The target is YtxJ, a bacillithiol system redox-active protein from Flavobacteriaceae, and the sequence used here may be one domain of it.

Target sequence: MGFFDKFLKADEDTSKTPKKSIDWLEVKKVNDVETILETSKRQTAIVFKHSTRCPVSRMALNRFEAEADFDNSQVAFFFLDLIQYREVSNLIAEKFQVTHQSPQIIILQNQKIIGHFSHHEIQAEVVADLIN

The site lies near its C-terminus, where a strand, a loop and a helix present a mix of hydrophobic and acidic side chains. The binder is a nanobody of 123 residues, and both chains are numbered sequentially rather than by an antibody scheme.

Starting nanobody: QVQLVESGGGLVQAGGSLRLSCAASESISNFLFMGWFRQAPGPEREFVATILISKGKPYYRNSVKGRFTISRDNAKNTVYLQMNNMKPEDTAVYYCAASLLGALRSPESVDYWGQGTQVTVSS

Computed backbone of the complex, before any changes:
Amino acid sequence: MGFFDKFLKADEDTSKTPKKSIDWLEVKKVNDVETILETSKRQTAIVFKHSTRCPVSRMALNRFEAEADFDNSQVAFFFLDLIQYREVSNLIAEKFQVTHQSPQIIILQNQKIIGHFSHHEIQAEVVADLIN
Amino acid sequence: QVQLVESGGGLVQAGGSLRLSCAASESISNFLFMGWFRQAPGPEREFVATILISKGKPYYRNSVKGRFTISRDNAKNTVYLQMNNMKPEDTAVYYCAASLLGALRSPESVDYWGQGTQVTVSS
């Protein structure tokens, strides 16, 4: 088994369906909330509010990432660290009129909230059913 | 002011069937989800079934899958729960619920509650 054979096997393995991953856009500044709204005019904007100190939030995030099967041309994903960026989290709750929860996902189309899910209700299949 | 009115509760023998109705005072297309919770003796209302109104897509508590069917009739502003092969453990007060934007899988996501209807399954 030569080096060239290992290279060919690696190419065959990479021909399998690639592992899906979410391209998270980080939300760190107040002005990023405007970016979410503007993006929602062209794509479904999904905002995941995560607590880095909460195991329940970590489990929800991991499950969502593992189950997500979305067309990146139709969906944009935004990630908010609730612990580090509290000012932004507070603005989102106020501006979107959604009571803060942790973890929480907020779904926007055309600058309007079309749904929000918290804790164990965060399921990629349900989100896909909503936006499809 | 939104009102949800349940009907169809009552007494049924084990293995029997019962159909609940929930009539809304406004168009059900105004809600993201409608569905049913139940409360047996104990501290909390538990999720039974919900339907995504825009798509007609149902979701069920595992213990009722295959026995219960939730459906909607937009023209009548009504959601139904068909309960088949009923068991004594299904005995509870059943509440209609609706959400404007939440998933309707826990009481915290409910925006509107009905008054409740008693369902009793005798052996």

All structures and binding outcomes here are computed, and none is measured. At the start, the binder's CDR2 lies against target residues V126, D129, L130 and N132, while CDR3 meets the strand from I113 to F117 and the loop residue E121. Each candidate is made from the current lead, the best design so far, and compared with it.

Would swapping the starting design for a candidate with L32F and S106N improve predicted binding? No, it is a large setback. The binder's L32, in CDR1, grazes the target's I114, G115, F117 and L130, while its S106, in CDR3, hydrogen-bonds to target E121 through both backbone and side chain. With both residues enlarged, no reliable complex emerges, and this pair alone cannot say which is responsible.

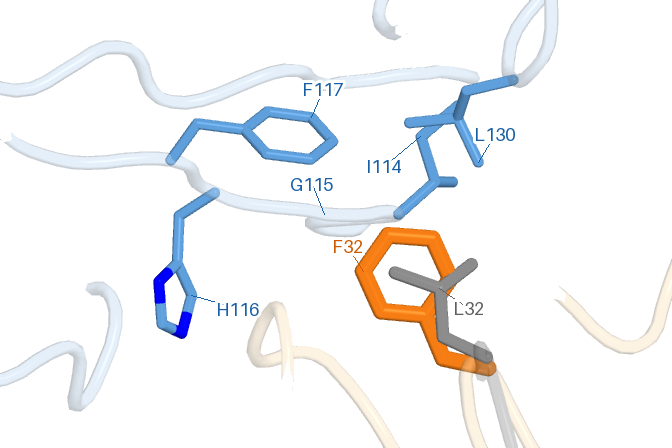
L32F is shown near target I114, G115, H116, F117 and L130, with the old side chain gray, the new one orange and target residues blue. Here and below, any dashes link polar atoms that lie close in one sampled model; the text counts only contacts that most of the models share.

Does L32F by itself make the modelled association less stable? Yes, much less stable. Again the nanobody finds no dependable position, so this mutation is enough to explain the previous result. The hydrophobic patch that leucine brushes may have no room for a rigid ring. The starting design remains the current lead.

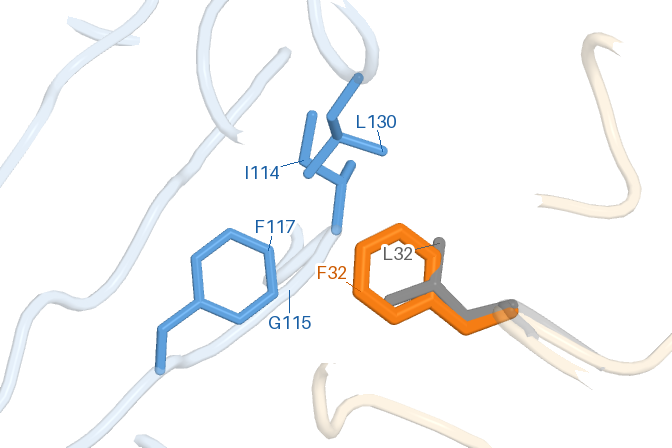
L32F is laid onto the earlier design's pose, beside target I114, G115, F117 and L130.

Would P58G with L104F likely compromise the binder's hold? Unlikely; the hold is predicted to tighten. Position 58, in CDR2, makes no lasting target contact before or after, and position 104, in CDR3, only skims target E121 either way. Elsewhere, the binder's K57 gains packing against D129, its L101 loses packing against G115 and H116, and its S106 loses the side-chain bond to E121. These contacts do not explain the gain, though glycine might let CDR2 settle more freely. Both mutations enter the current lead.

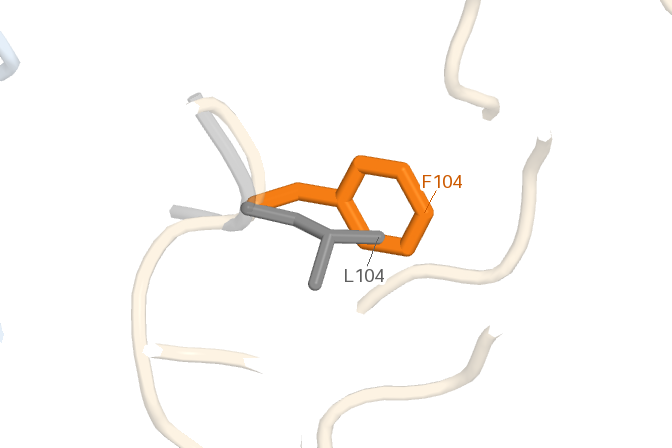
L104F is shown with no target residue close enough to be drawn.

Would Y59K with F104H count as affinity maturation? No, predicted affinity erodes sharply. The binder's Y59, in CDR2, rests on target V126 and hydrogen-bonds to D129, whereas F104 is marginal to the interface. The candidate yields no trustworthy binding arrangement. Lysine might seem suited to an acidic neighbor, but it gives up the ring that covers V126. That is a plausible cause, although the histidine may also contribute.

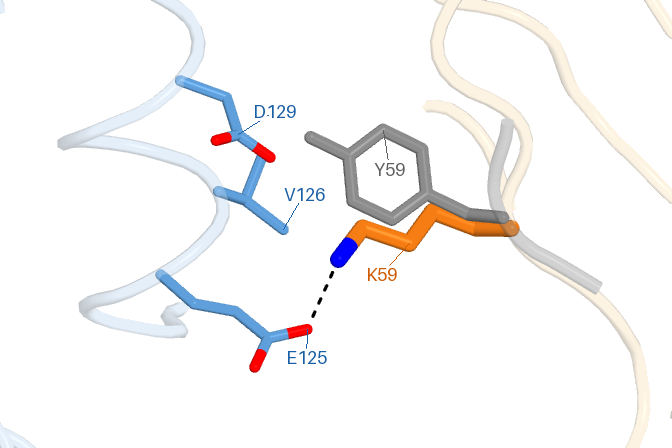
Y59K is shown beside target E125, V126 and D129.

Up, down or flat: where does predicted binding go with L32I and R105T? Down. The binder's L32 now packs against target L130, but isoleucine, which branches closer to the backbone, only brushes I114, G115 and L130. In CDR3, threonine keeps the backbone bond and packing that R105 makes with target E121, and adds a side-chain hydrogen bond. An extra bond evidently does not guarantee a better design, though the loss cannot be assigned to either mutation.

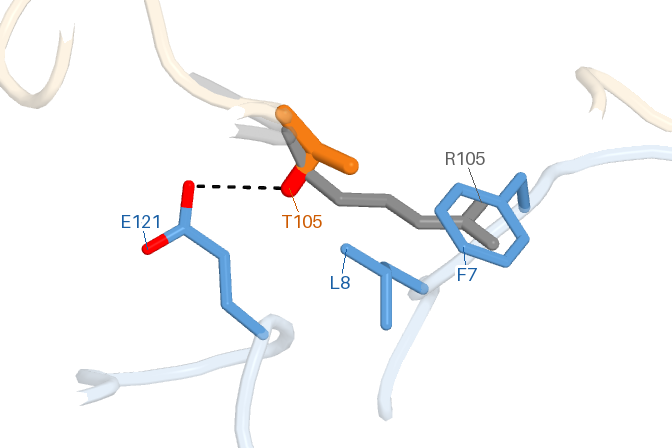
R105T is shown near target F7, L8 and E121, with the old binder laid onto the new pose.

Would trading the current lead for a candidate with L101M and S106N improve the modelled binding? No, it is a setback. The binder's L101, in CDR3, lies against target I113 and I114 and pairs backbone to backbone with H116. Methionine preserves the pairing and the I113 contact but lets go of I114, while N106 keeps serine's backbone bond to E121. Branched leucine may fit the strand better, but the asparagine could share the blame.

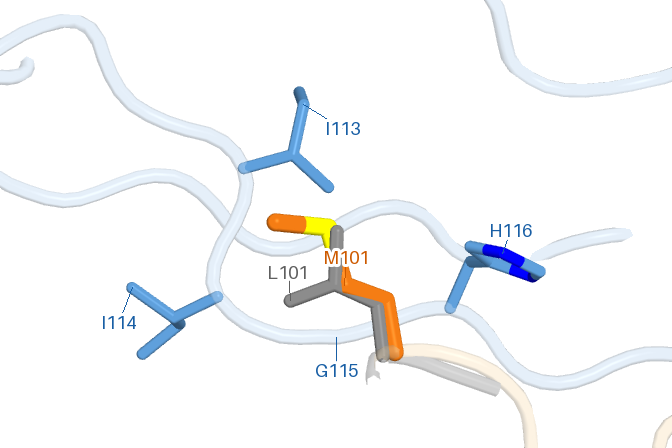
L101M is shown along target I113, I114, G115 and H116.

Do G102K and R105M together make the association less stable? No, it is predicted to become more stable. In CDR3, G102 hardly reaches target H116, whereas lysine supplies a long side chain that packs against it. M105 retains arginine's backbone bond and packing with target E121 and also reaches Q123. The binder's L32 gains contact with F117 as well. Broader packing probably helps, though the two mutations are not separated. Both are carried into the current lead.

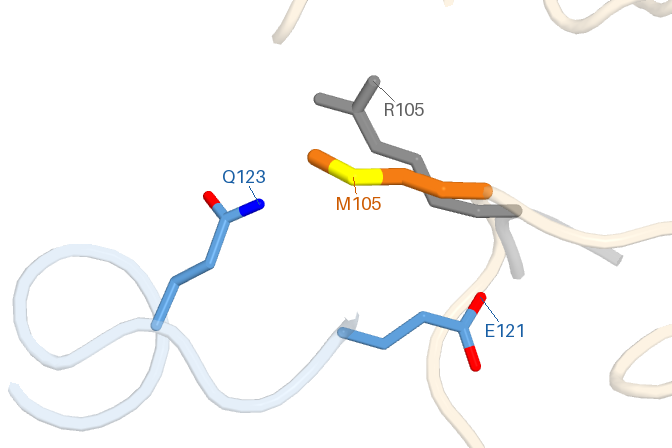
R105M is shown beside target E121 and Q123.

Would L101F with M105W likely loosen the binder's grip? Yes, and severely, according to the prediction. F101 keeps the backbone pairing with target H116 but loses leucine's packing on I113, I114 and G115. W105 stays on E121 and trades Q123 for V126. The binder's A103 gains a backbone bond to H116, while its L32 slips off F117. One or both rings may be too bulky for CDR3 to lie snugly against the target.

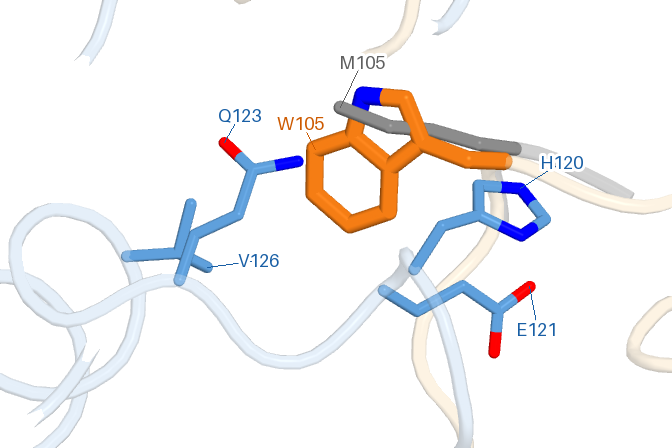
M105W is shown among target H120, E121, Q123 and V126.

Is K57Y an affinity-maturing mutation? No, it greatly erodes predicted affinity. The binder's K57, in CDR2, forms salt bridges with E125 and D129 on the target helix. Tyrosine still leans on D129 but has no charge to offer, and a new bond from the binder's K55 to the D129 backbone does not compensate. Since this mutation stands alone, it is good evidence that the acidic patch favors a positive partner.

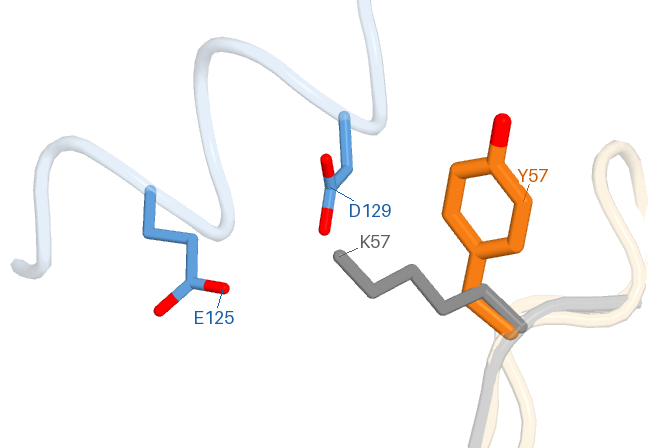
K57Y is shown facing target E125 and D129.

Do Y59I and F104Y send computed binding up, down or nowhere? Far down. The binder's Y59 packs on target V126 and D129 and hydrogen-bonds to the latter, while F104 sits at the fringe of E121. After the mutations, no credible docking remains. Isoleucine is hydrophobic but lacks tyrosine's reach and hydroxyl, which may matter, although its effect is entangled with the change at 104.

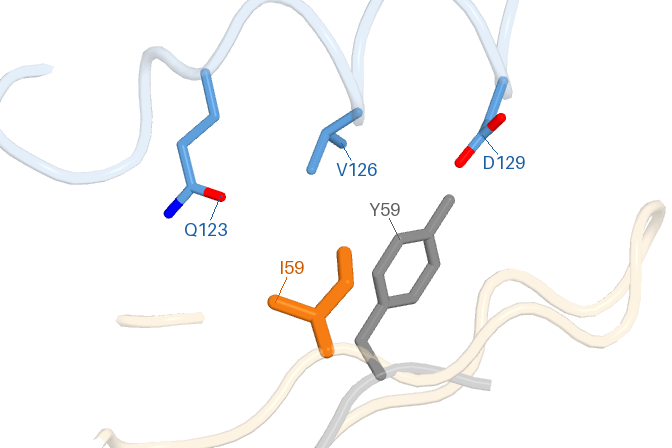
Y59I is shown near target Q123, V126 and D129.

Would a candidate with L32G and F104Y be expected to improve on the current lead? No, it is a major setback. Glycine removes the side chain with which the binder's L32 packs on target F117 and L130. Y104 reaches V126, as does the binder's F33, and its M105 picks up H120, yet these additions do not rescue the design. The emptied space at 32 is a likely cost, although the tyrosine cannot be cleared.

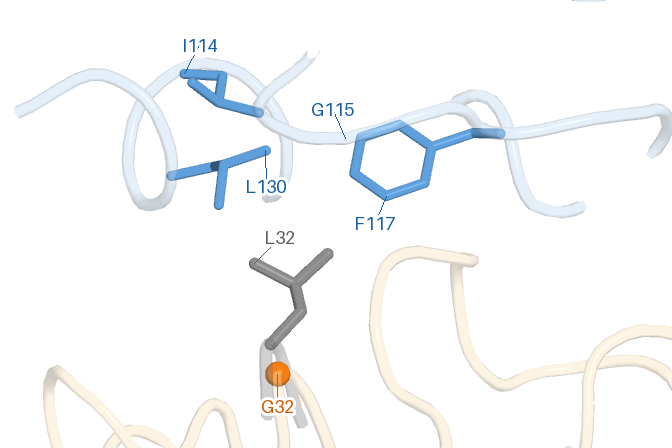
L32G is shown beside target I114, G115, F117 and L130.

Does K55E destabilize the predicted complex? Yes, drastically. The binder's K55, in CDR2, hydrogen-bonds to the backbone of target N132, and with glutamate there the nanobody has no well-defined placement. Glutamate cannot donate that bond, and its negative charge is probably repelled by nearby D129 and the target's C-terminus.

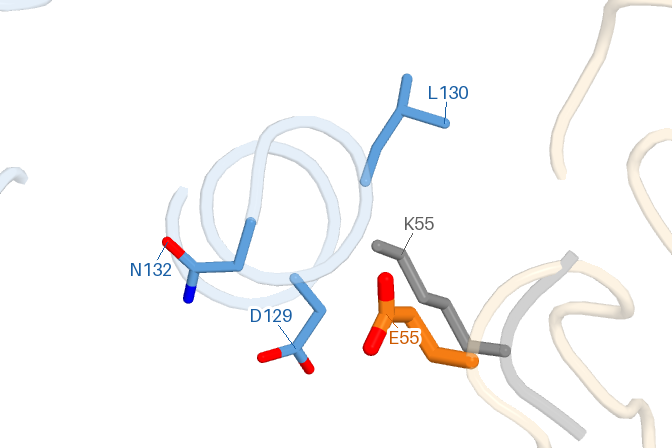
K55E is shown near target D129, L130 and N132.

Is K102R likely to compromise the hold on the target? Yes, a weaker hold is predicted. Arginine keeps the positive charge and packs on target H116 just as lysine does, but the binder's L32 loses contact with F117. The broader tip of arginine may nudge the loops out of position, so even a conservative substitution can carry a cost.

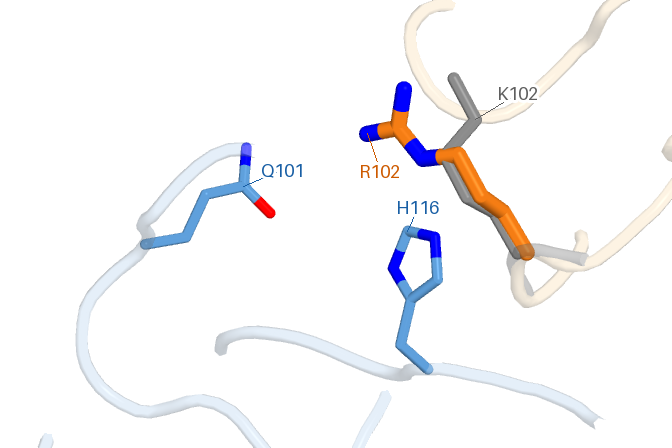
K102R is shown beside target Q101 and H116.

Would Y59F be considered a step in affinity maturation? No, modelled affinity drops steeply. Phenylalanine still packs on target D129 but loses both the hydrogen bond to it and the contact with V126. Only a hydroxyl is removed, which suggests that this group anchors the ring against the helix. That reading also fits the candidates carrying lysine or isoleucine at 59.

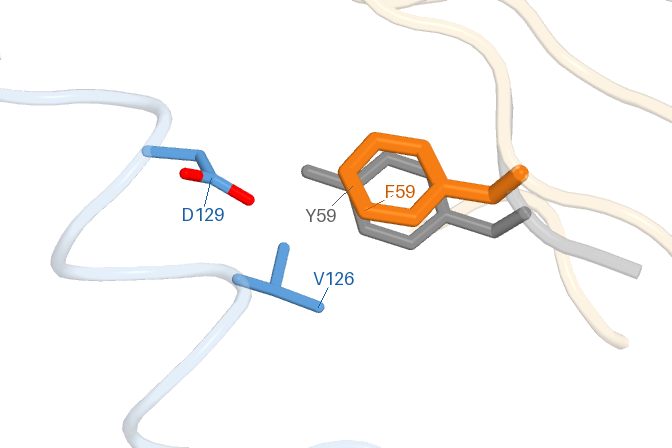
Y59F is shown beside target V126 and D129.

Up, down or flat: how does F104L affect predicted binding? Up. This restores the original leucine, which, like phenylalanine, only grazes target E121. The differences lie elsewhere: the binder's K55 gains a bond to the D129 backbone and its L101 regains packing on H116, while its L32 loses L130. The effect is probably indirect, through the shape of CDR3. It also hints that P58G drove the earlier paired gain, though the surrounding sequence has since changed. This candidate becomes the current lead.

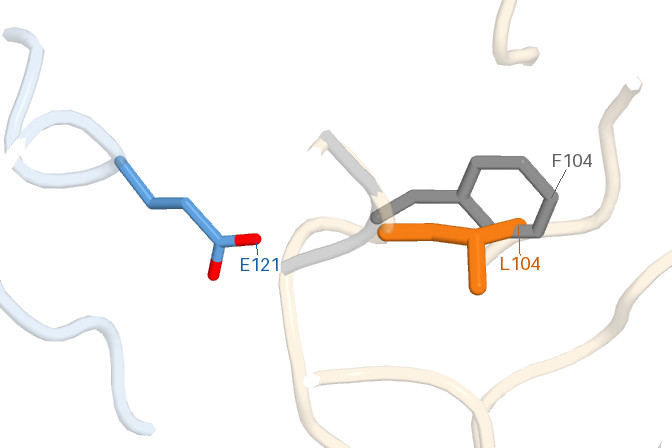
F104L is shown near target E121.

Would exchanging the current lead for the F33Y candidate improve computed binding? No, it is a setback. The binder's F33, in CDR1, packs against target F117, and tyrosine does too. However, the binder's M105 loses Q123 and its S106 loses the backbone bond to E121. The added hydroxyl may disturb how the neighboring CDR3 sits, so the lead keeps its phenylalanine.

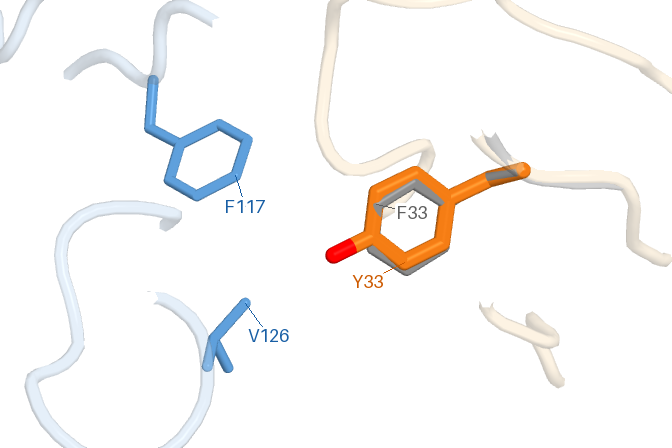
F33Y is shown near target F117 and V126, with the old binder laid onto the new pose.

The best design overall carries P58G, G102K and R105M, with position 104 back at leucine. It is predicted to bind far better than the starting nanobody, with a confidently modelled interface.

Final sequence: QVQLVESGGGLVQAGGSLRLSCAASESISNFLFMGWFRQAPGPEREFVATILISKGKGYYRNSVKGRFTISRDNAKNTVYLQMNNMKPEDTAVYYCAASLLKALMSPESVDYWGQGTQVTVSS

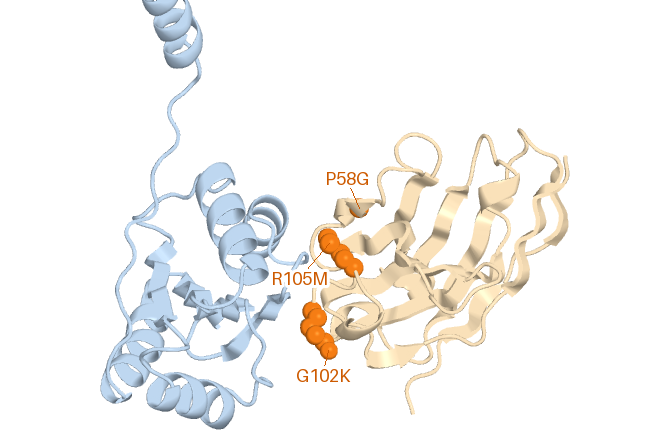
The final complex is shown with the target pale blue, the binder pale orange and the side chains that differ from the start as orange spheres.

Along the target's helix and C-terminus, the predictions favor positive charges and hydrogen-bond donors from CDR2: K57 for E125 and D129, K55 for the backbone of D129, L130 and N132, and Y59 to cover V126 while bonding to D129. The binder's L52 adds packing on D129 and L130, though it is never varied.

Along the target's strand, they favor closely fitted side chains: L32 and F33 against F117, L101 against I114 through H116 with its backbone paired to H116, and K102 against H116. Around target E121, the binder's A103 and M105 provide packing, M105 also reaches Q123, and the M105 backbone joins S106 and S109 in hydrogen bonding. Glycine at 58 and leucine at 104 accompany the best result with little direct contact.

The predictions argue against reversing the charge at 55, removing it at 57, losing the hydroxyl at 59, or placing phenylalanine at 32 or 104, arginine at 102 or tyrosine at 33. Shrinking or reshaping L32, replacing L101 and putting tryptophan at 105 also look unfavorable, though that evidence comes only from paired mutations.